# Side-chain replacements in a minibinder against a Streptomyces N-acetyltransferase

The target was an N-acetyltransferase from Streptomyces.

Target sequence: MTTTPPTTPPPLRTERLDFTPYRPEDEDHFVALLRNEVVCRWMGQDQVPEPDLRTLYKAIFTDVYPQRLFDAWGIWHEGAYIGHAECKKTGNVDGHELIAALLPEYWGKGFGTEVVHGLMRHAADNLGLKEVYGMVGAENEASLALCRRLNARHVRDVVGEDGTVTKMILIPLTDTA

Starting binder sequence: MSKELYELAKRLLKKYYKRMKEAGIEPTAENFKQPDSFVPRFLFGTFKSTEELIELIKKIINQ

Modelled complex:
């Protein structure tokens, strides 16, 4: 039996969630998540035409995974797609950034915290990192509260042209192993 | 890179470049700022480096 060389990040598991590398058949899930108006608002994302989102999704298989550019997963709870996660180097910081988005019906149930912990474990154990970063909207009190529980440090504010404030935070990984 | 992804990258990079110029920021690797919205950040992650993004910006502008 021949196995393909791994071009995807390793799958991850938390208490309740599966982080599964994307497959072509998951396209509609990704598109629906990123067209959700509430999700877009909390991600700081303007509405994007559906064909553009499908182009981005296909790039996962043509560019991101084959070149191992960054780690991306669908997040699943009991067989249901609930969100998206990334761990990637970014020009925003000299380091890796954690990115997550969940469908609104899964907010307020501790899933966001669980996703962040899963990504932190991946960064520490699989990537050998001592710290990671996040960009959190200044009005996102739930995420800011989580950052404080994680002993995160504020690095600086980023003010958009429309006056919106995004906080750059640093999360140490030594306490999550 | 697919033609569709390349054309999307061109559209978003032109938009991002205009925002940098309006802010008085030259598009160099040291001055390049990642957008804070998800879709442009995802797309820019499809490049191997910020330097590759800057080179495409230069190519687009020099037409």
């Amino acid at each position: 039996m021949t196995t393909t060389p791994p071009t995807t990040p390793p799958p991850l598991r938390t208490e309740r969630l599966d982080f599964t590398p994307y497959r072509p058949e998951d396209e509609d899930h990704f598109v629906a998540l990123l067209r959700n108006e509430v999700v877009c608002r909390w991600m700081g994302q303007d509405q994007v035409p559906e064909p553009d989102l499908r182009t981005l999704y296909k790039a996962i298989f043509t560019d991101v995974y084959p070149q191992r550019l960054f780690d991306a997963w669908g997040i699943w709870h009991e067989g249901a797609y609930i969100g998206h996660a990334e761990c990637k180097k970014t020009g925003n910081v000299d380091g890796h950034e954690l990115i997550a988005a969940l469908l609104p019906e899964y907010w307020g149930k501790g899933f966001g915290t669980e996703v962040v912990h899963g990504l932190m474990r991946h960064a520490a154990d699989n990537l050998g990192l001592k710290e990671v970063y996040g960009m959190v909207g200044a009005e996102n009190e739930a995420s800011l509260a989580l950052c404080r529980r994680l002993n995160a440090r504020h690095v600086r504010d980023v003010v958009g042209e429309d006056g919106t404030v995004t906080k750059m935070i640093l999360i140490p990984l030594t306490d999550t192993a | 890179m697919s033609k569709e992804l390349y054309e999307l990258a061109k559209r978003l990079l032109k938009k991002y470049y205009k925002r940098m110029k309006e802010a008085g920021i030259e598009p160099t690797a040291e001055n390049f700022k990642q957008p804070d919205s998800f879709v442009p950040r995802f797309l820019f992650g499809t490049f191997k480096s910020t330097e590759e993004l800057i080179e495409l910006i230069k190519k687009i502008i020099n037409q």

All structures and outcomes described here are computed predictions, unverified by measurement.

## F44Y

Checked in silico, F44Y looked like a wash against the starting design, which remained the template, the best design so far. Neither phenylalanine nor tyrosine at this position in the binder's second helix made steady contact with the target, so the added hydroxyl had no evident partner.

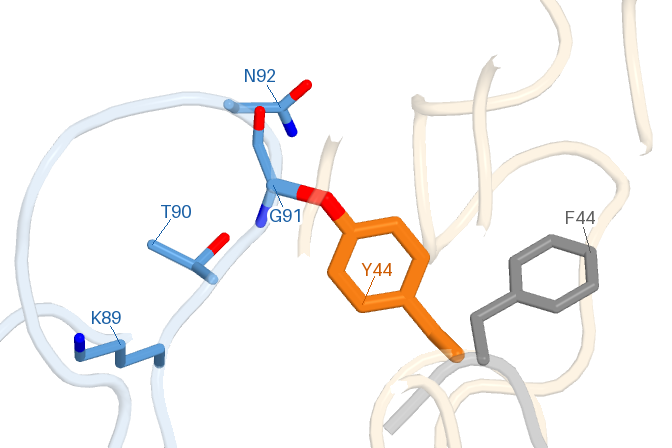
F44Y near target K89, T90, G91 and N92, with the old side chain gray, the new one orange and target residues blue. In every panel, a dashed line is a polar contact in that particular model; the text follows the consensus of the predictions, so the two can differ.

## S37R, F38H and T46V

The S37R/F38H/T46V mutant was predicted to bind about as well as the template and was not retained. In the binder's loop, F38 had packed against target L34, M43, H84, E86 and I99. The binder shifted, and H38 instead hydrogen-bonded to target D46. R37 exchanged serine's packing on target Q45 for a backbone hydrogen bond to D46 and salt bridges to D46 and D162. Binder position 46 stayed marginal. The new polar contacts may have offset the lost packing.

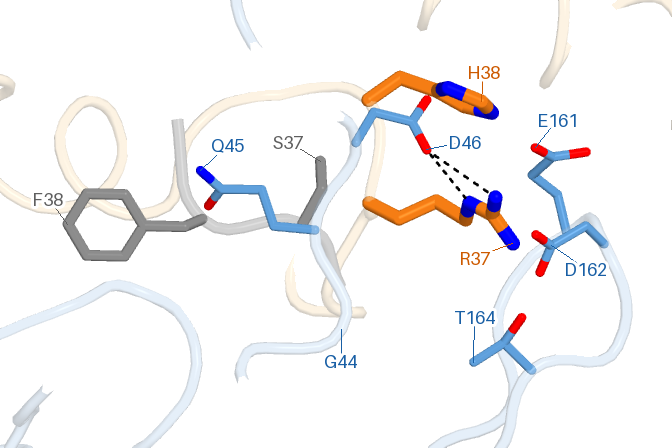
S37R and F38H near target Q45, D46 and D162, with the old binder laid onto the new pose.

## V39Q and F42V

With V39Q and F42V, the complex was predicted to form far less readily. Binder F42, in the second helix, had lain against target F30, L56, I60, F70 and E86, a largely hydrophobic pocket that the short valine scarcely reached. As the binder shifted, Q39 hydrogen-bonded to target N92, abandoning the loop valine's contacts with target Q45, V48 and L56. Either loss could have been costly.

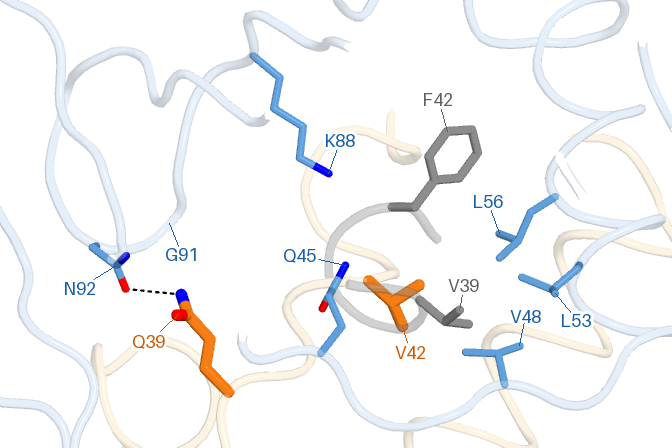
V39Q and F42V near target Q45, V48, L56 and N92.

## R19Y, Q34L and F42M

Modelling marked R19Y/Q34L/F42M as a downgrade. Binder M42 kept the pocket's hydrophobic contacts but lost target E86, and a flexible chain may fill this space less well than a ring. The binder also lost Q34's backbone hydrogen bond and packing with target N92, and R19's faint contact with target E161, so the cause was not isolated.

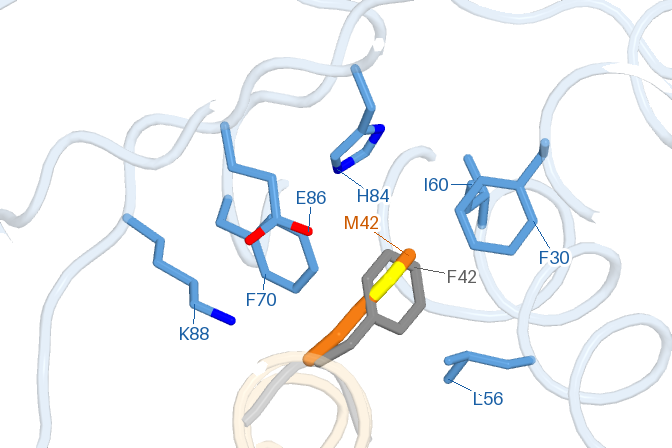
F42M among target F30, L56, I60, F70 and E86.

## R11K and F38H

The R11K/F38H mutant was expected to bind less avidly than the template. Lysine preserved the salt bridge from the binder's first helix to target D52. Binder H38 again traded phenylalanine's broad packing for target D46, this time without an arginine beside it, which may explain the decline.

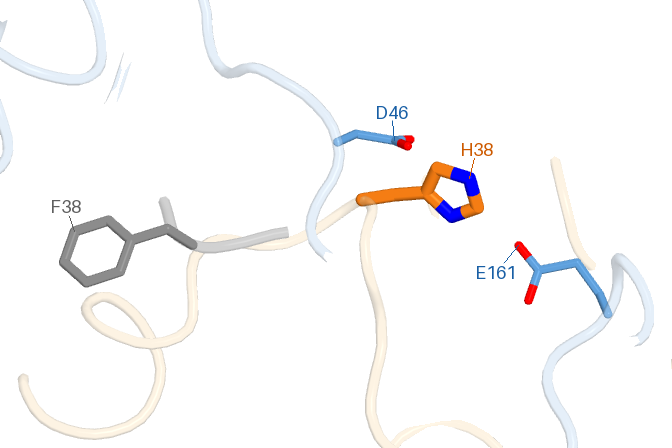
F38H near target D46 and E161, with the old binder laid onto the new pose.

## A23Y, S37R and F38H

Given A23Y, S37R and F38H, the binder was predicted to form its complex more readily, and this mutant became the template. Y23, in the first helix, packed against target E161, where alanine had made no steady contact. Binder R37 formed backbone hydrogen bonds with target Q45 and D46 and a salt bridge to D46, while H38 gave up phenylalanine's packing to hydrogen-bond to the same aspartate.

The same loop pair had been neutral alongside T46V. This suggested a contribution from Y23, although no mutant tested it alone.

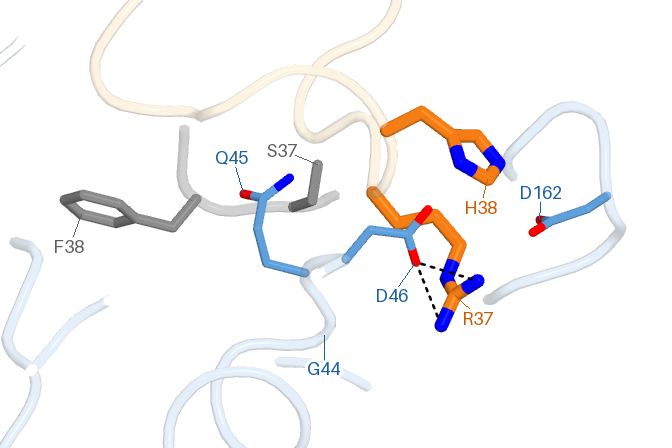
S37R and F38H near target G44, Q45, D46 and D162, with the old binder laid onto the new pose.

## Q34G and F42L

In silico, Q34G/F42L looked like a step down from the new template. Binder L42 still touched target F30, L56 and F70 but lost I60 and V64, consistent with an underfilled pocket. Glycine at binder position 34 also lost the backbone hydrogen bond to target N92, perhaps by loosening the loop.

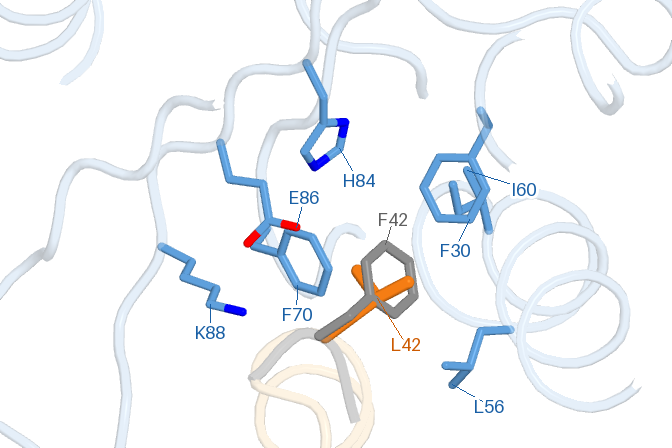
F42L among target F30, L56, I60 and F70.

## L12Y

The L12Y mutant was predicted to bind more avidly and became the template. Leucine, in the binder's first helix, had only grazed target D52. Tyrosine packed against that aspartate and hydrogen-bonded to it, and binder H38 gained packing on target D46. This lone replacement probably helped because tyrosine offered both greater reach and a hydrogen-bond donor suited to a carboxylate.

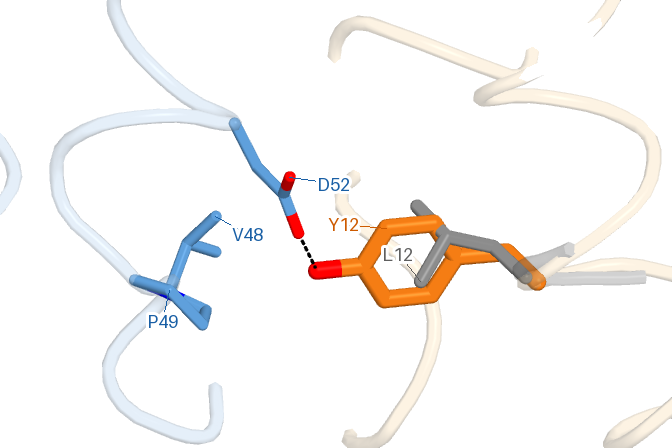
L12Y near target V48, P49 and D52.

## E4F, H38N and P40Y

After E4F, H38N and P40Y, the complex was expected to form far less readily. Binder F4 gained packing on target T55, K58, A59 and T62, a helix that glutamate had hardly reached. In the binder's loop, however, N38 lost histidine's hydrogen bond to target D46, and Y40 lost proline's packing on target V48 and L56. Three backbone hydrogen bonds to target Q45 also disappeared. Disruption of the loop apparently outweighed any benefit from F4.

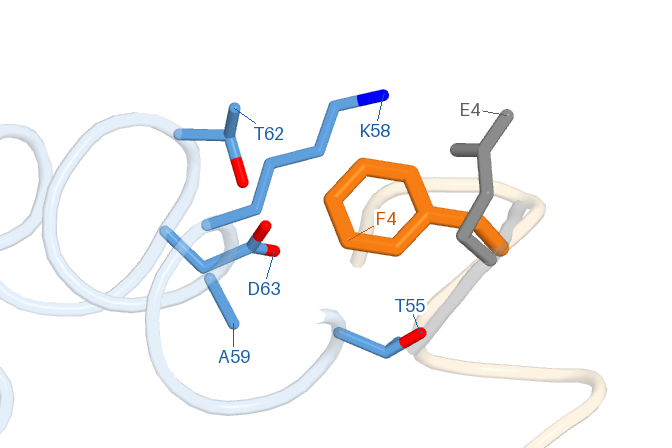
E4F near target T55, K58, A59 and T62.

## E4V, F32W and P40I

The computed result for E4V/F32W/P40I was a large downgrade. Binder position 4 remained peripheral, and W32 lost phenylalanine's faint contact with target N92. Although hydrophobic, binder I40 did not reproduce proline's packing on target V48 and L56. Binder P35 also lost its contacts with target M135 and T166, suggesting a wider disturbance of the loop.

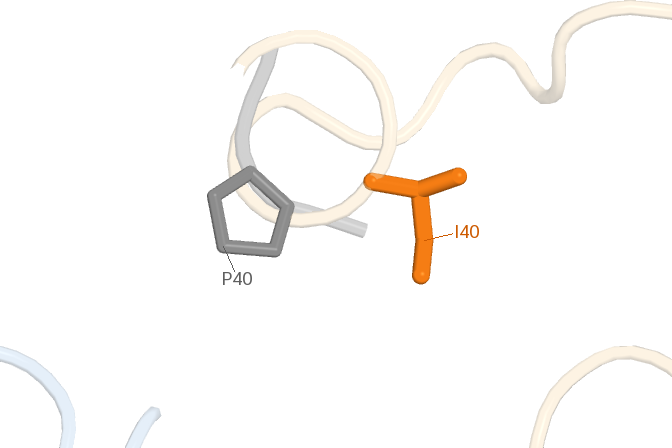
P40I, with the old binder laid onto the new pose and no target residue close enough to be drawn.

## P40A

The P40A mutant was predicted to bind far less avidly than the template. Alanine lost the packing on target V48 and L56, and this single replacement showed that removing binder P40 was enough for a large decline. Small, branched and aromatic substitutes had all lost these contacts, so proline probably mattered both for its fit and for the way its ring restrained the backbone just before the second helix.

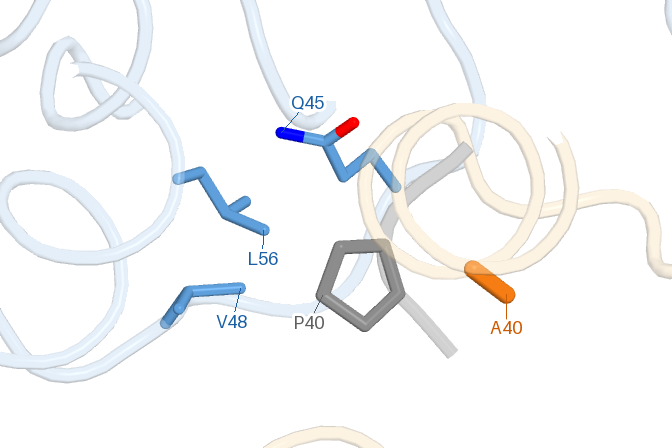
P40A near target Q45, V48 and L56.

## F42Y

With F42Y alone, the complex was predicted to form less readily. Binder Y42 kept target L56, I60 and F70 and gained E86, but lost F30 and V64. The hydroxyl may have displaced the ring within its hydrophobic surroundings. Together with the valine, methionine and leucine mutants, this suggested a pocket closely matched to phenylalanine.

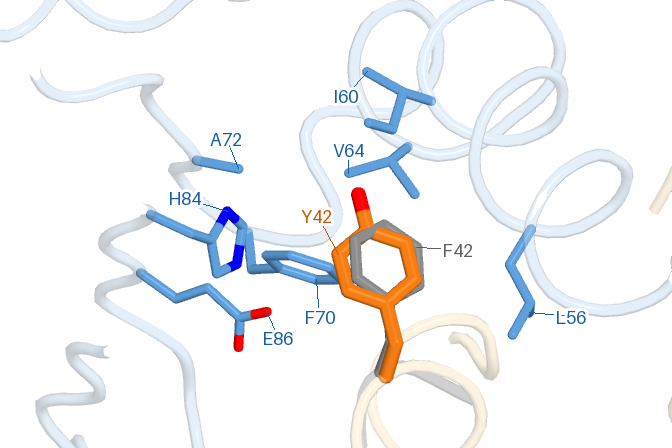
F42Y among target L56, I60, V64, F70 and E86.

## P35A and V39E

Modelled together, P35A and V39E looked like a severe downgrade. Alanine removed binder P35's packing on the target's strand residues M135 and T166. Binder E39 kept the backbone hydrogen bond to target Q45, but binder R37 lost its own. A more flexible loop, or an added negative charge facing an acidic surface, could each have contributed.

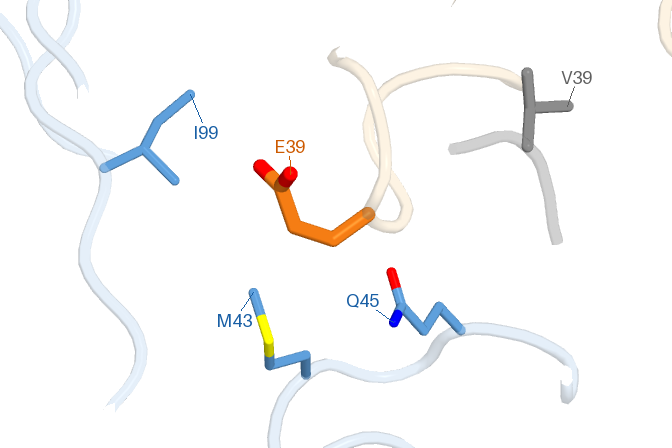
V39E near target M43, Q45 and I99, with the old binder laid onto the new pose.

## E4L, R37Y and G45Y

The E4L/R37Y/G45Y mutant was expected to bind much less avidly. Binder Y37 packed on target T166 and kept a backbone bond to Q45, but lost arginine's salt bridge and backbone bond to D46. Binder Y45 added packing on target F70 and K88, while L4 stayed marginal. The lost charge pair, or bulk replacing a helical glycine, may have unsettled the loop, where binder V39 and P40 also lost contacts.

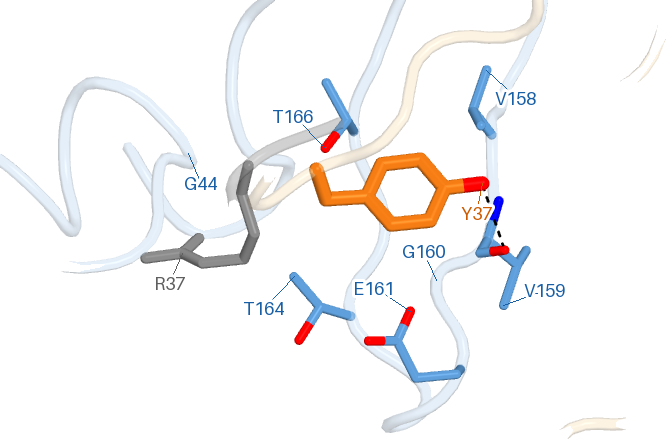
R37Y near target G44, E161 and T166, with the old binder laid onto the new pose.

## M1Y, I25V and P35H

Carrying M1Y, I25V and P35H, the binder was predicted to form its complex far less readily. H35 preserved proline's packing on target M135 and T166 and added a hydrogen bond to T166. Binder positions 1 and 25 had little contact before or after, and binder L43 lost target L56. These changes hardly explained so large a decline, though the loop may have needed proline's rigidity.

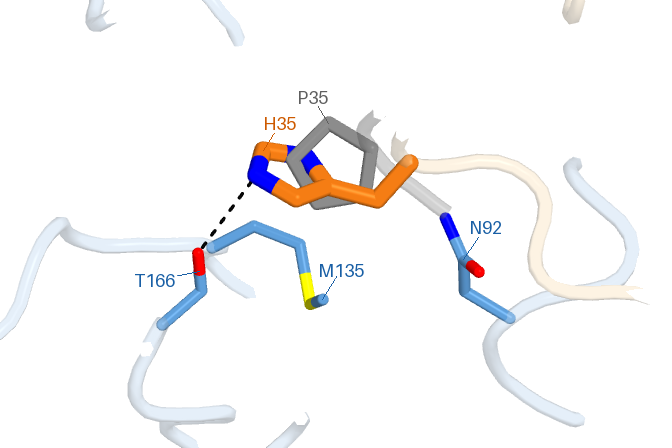
P35H near target N92, M135 and T166.

## Y16L and K33R

In silico, Y16L/K33R looked like an upgrade, and it became the template. Binder position 16, in the first helix, made no steady target contact with either side chain. In the loop, binder K33 had packed on target V158, whereas R33 only brushed N92. The contacts did not account for the gain.

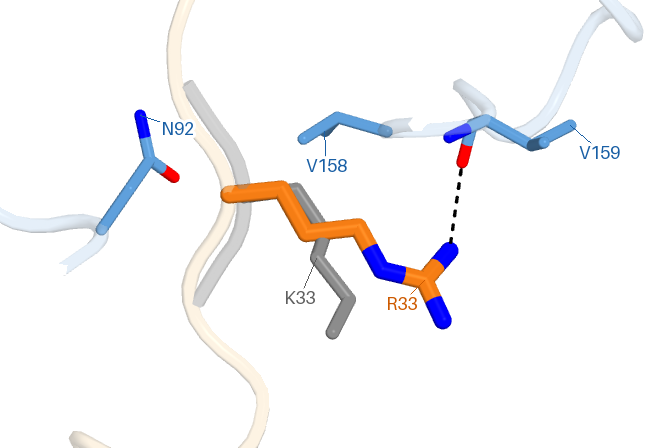
K33R near target N92, V158 and V159.

## M1L and L8F

The M1L/L8F mutant was predicted to bind far less avidly than the template. Binder position 1 remained at the fringe, and F8 touched the same target residues as leucine: D52, T55 and L56. Elsewhere, binder P35 lost target T166 and binder F42 lost target F30. The larger ring may have pushed the first helix outward, though its effect was not isolated.

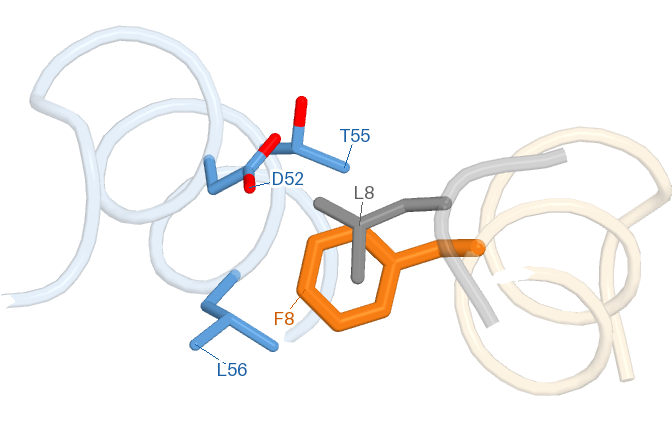
L8F against target D52, T55 and L56.

## The final design

The best design carried L12Y, Y16L, A23Y, K33R, S37R and F38H. It was predicted to bind far better than the starting design, with a confidently modelled interface.

Final sequence: MSKELYELAKRYLKKLYKRMKEYGIEPTAENFRQPDRHVPRFLFGTFKSTEELIELIKKIINQ

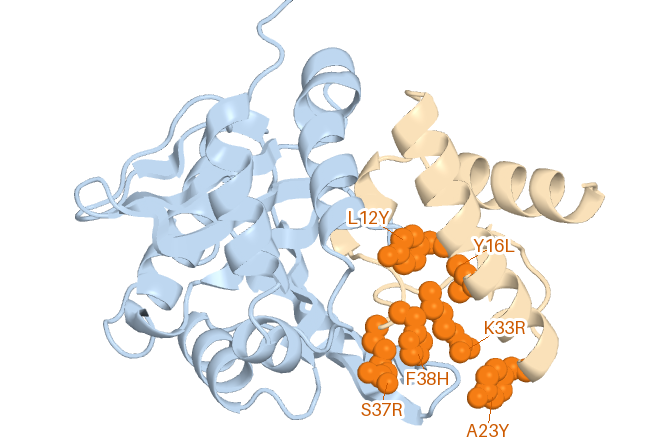
The final complex, with the target pale blue, the binder pale orange and side chains that differ from the start as orange spheres.

## What the target wants from a binder

The predictions favored a hydrophobic core: phenylalanine at binder position 42 against target F30, L56, I60, V64 and F70, proline at 40 against V48 and L56, and leucine at 8 against the helix bearing L56. Single replacements supported the first two directly. Proline was also favored at binder position 35, over target M135 and T166, on less direct evidence.

Around this core, the predictions favored positive charges and hydrogen-bond donors facing the target's acids. Binder R11 and Y12 engaged D52, R37 and H38 together engaged D46, and R19 and Y23 met E161. Of these, only Y12 was shown to help on its own. Backbone hydrogen bonds from binder residues 37, 39 and 41 to target Q45 appeared to secure the loop.

The predictions argued against replacing F42 or either proline and, more tentatively, against added bulk at binder positions 8 and 45 or an acid at 39. New contacts did not rescue mutants in which the loop lost its hold on target Q45.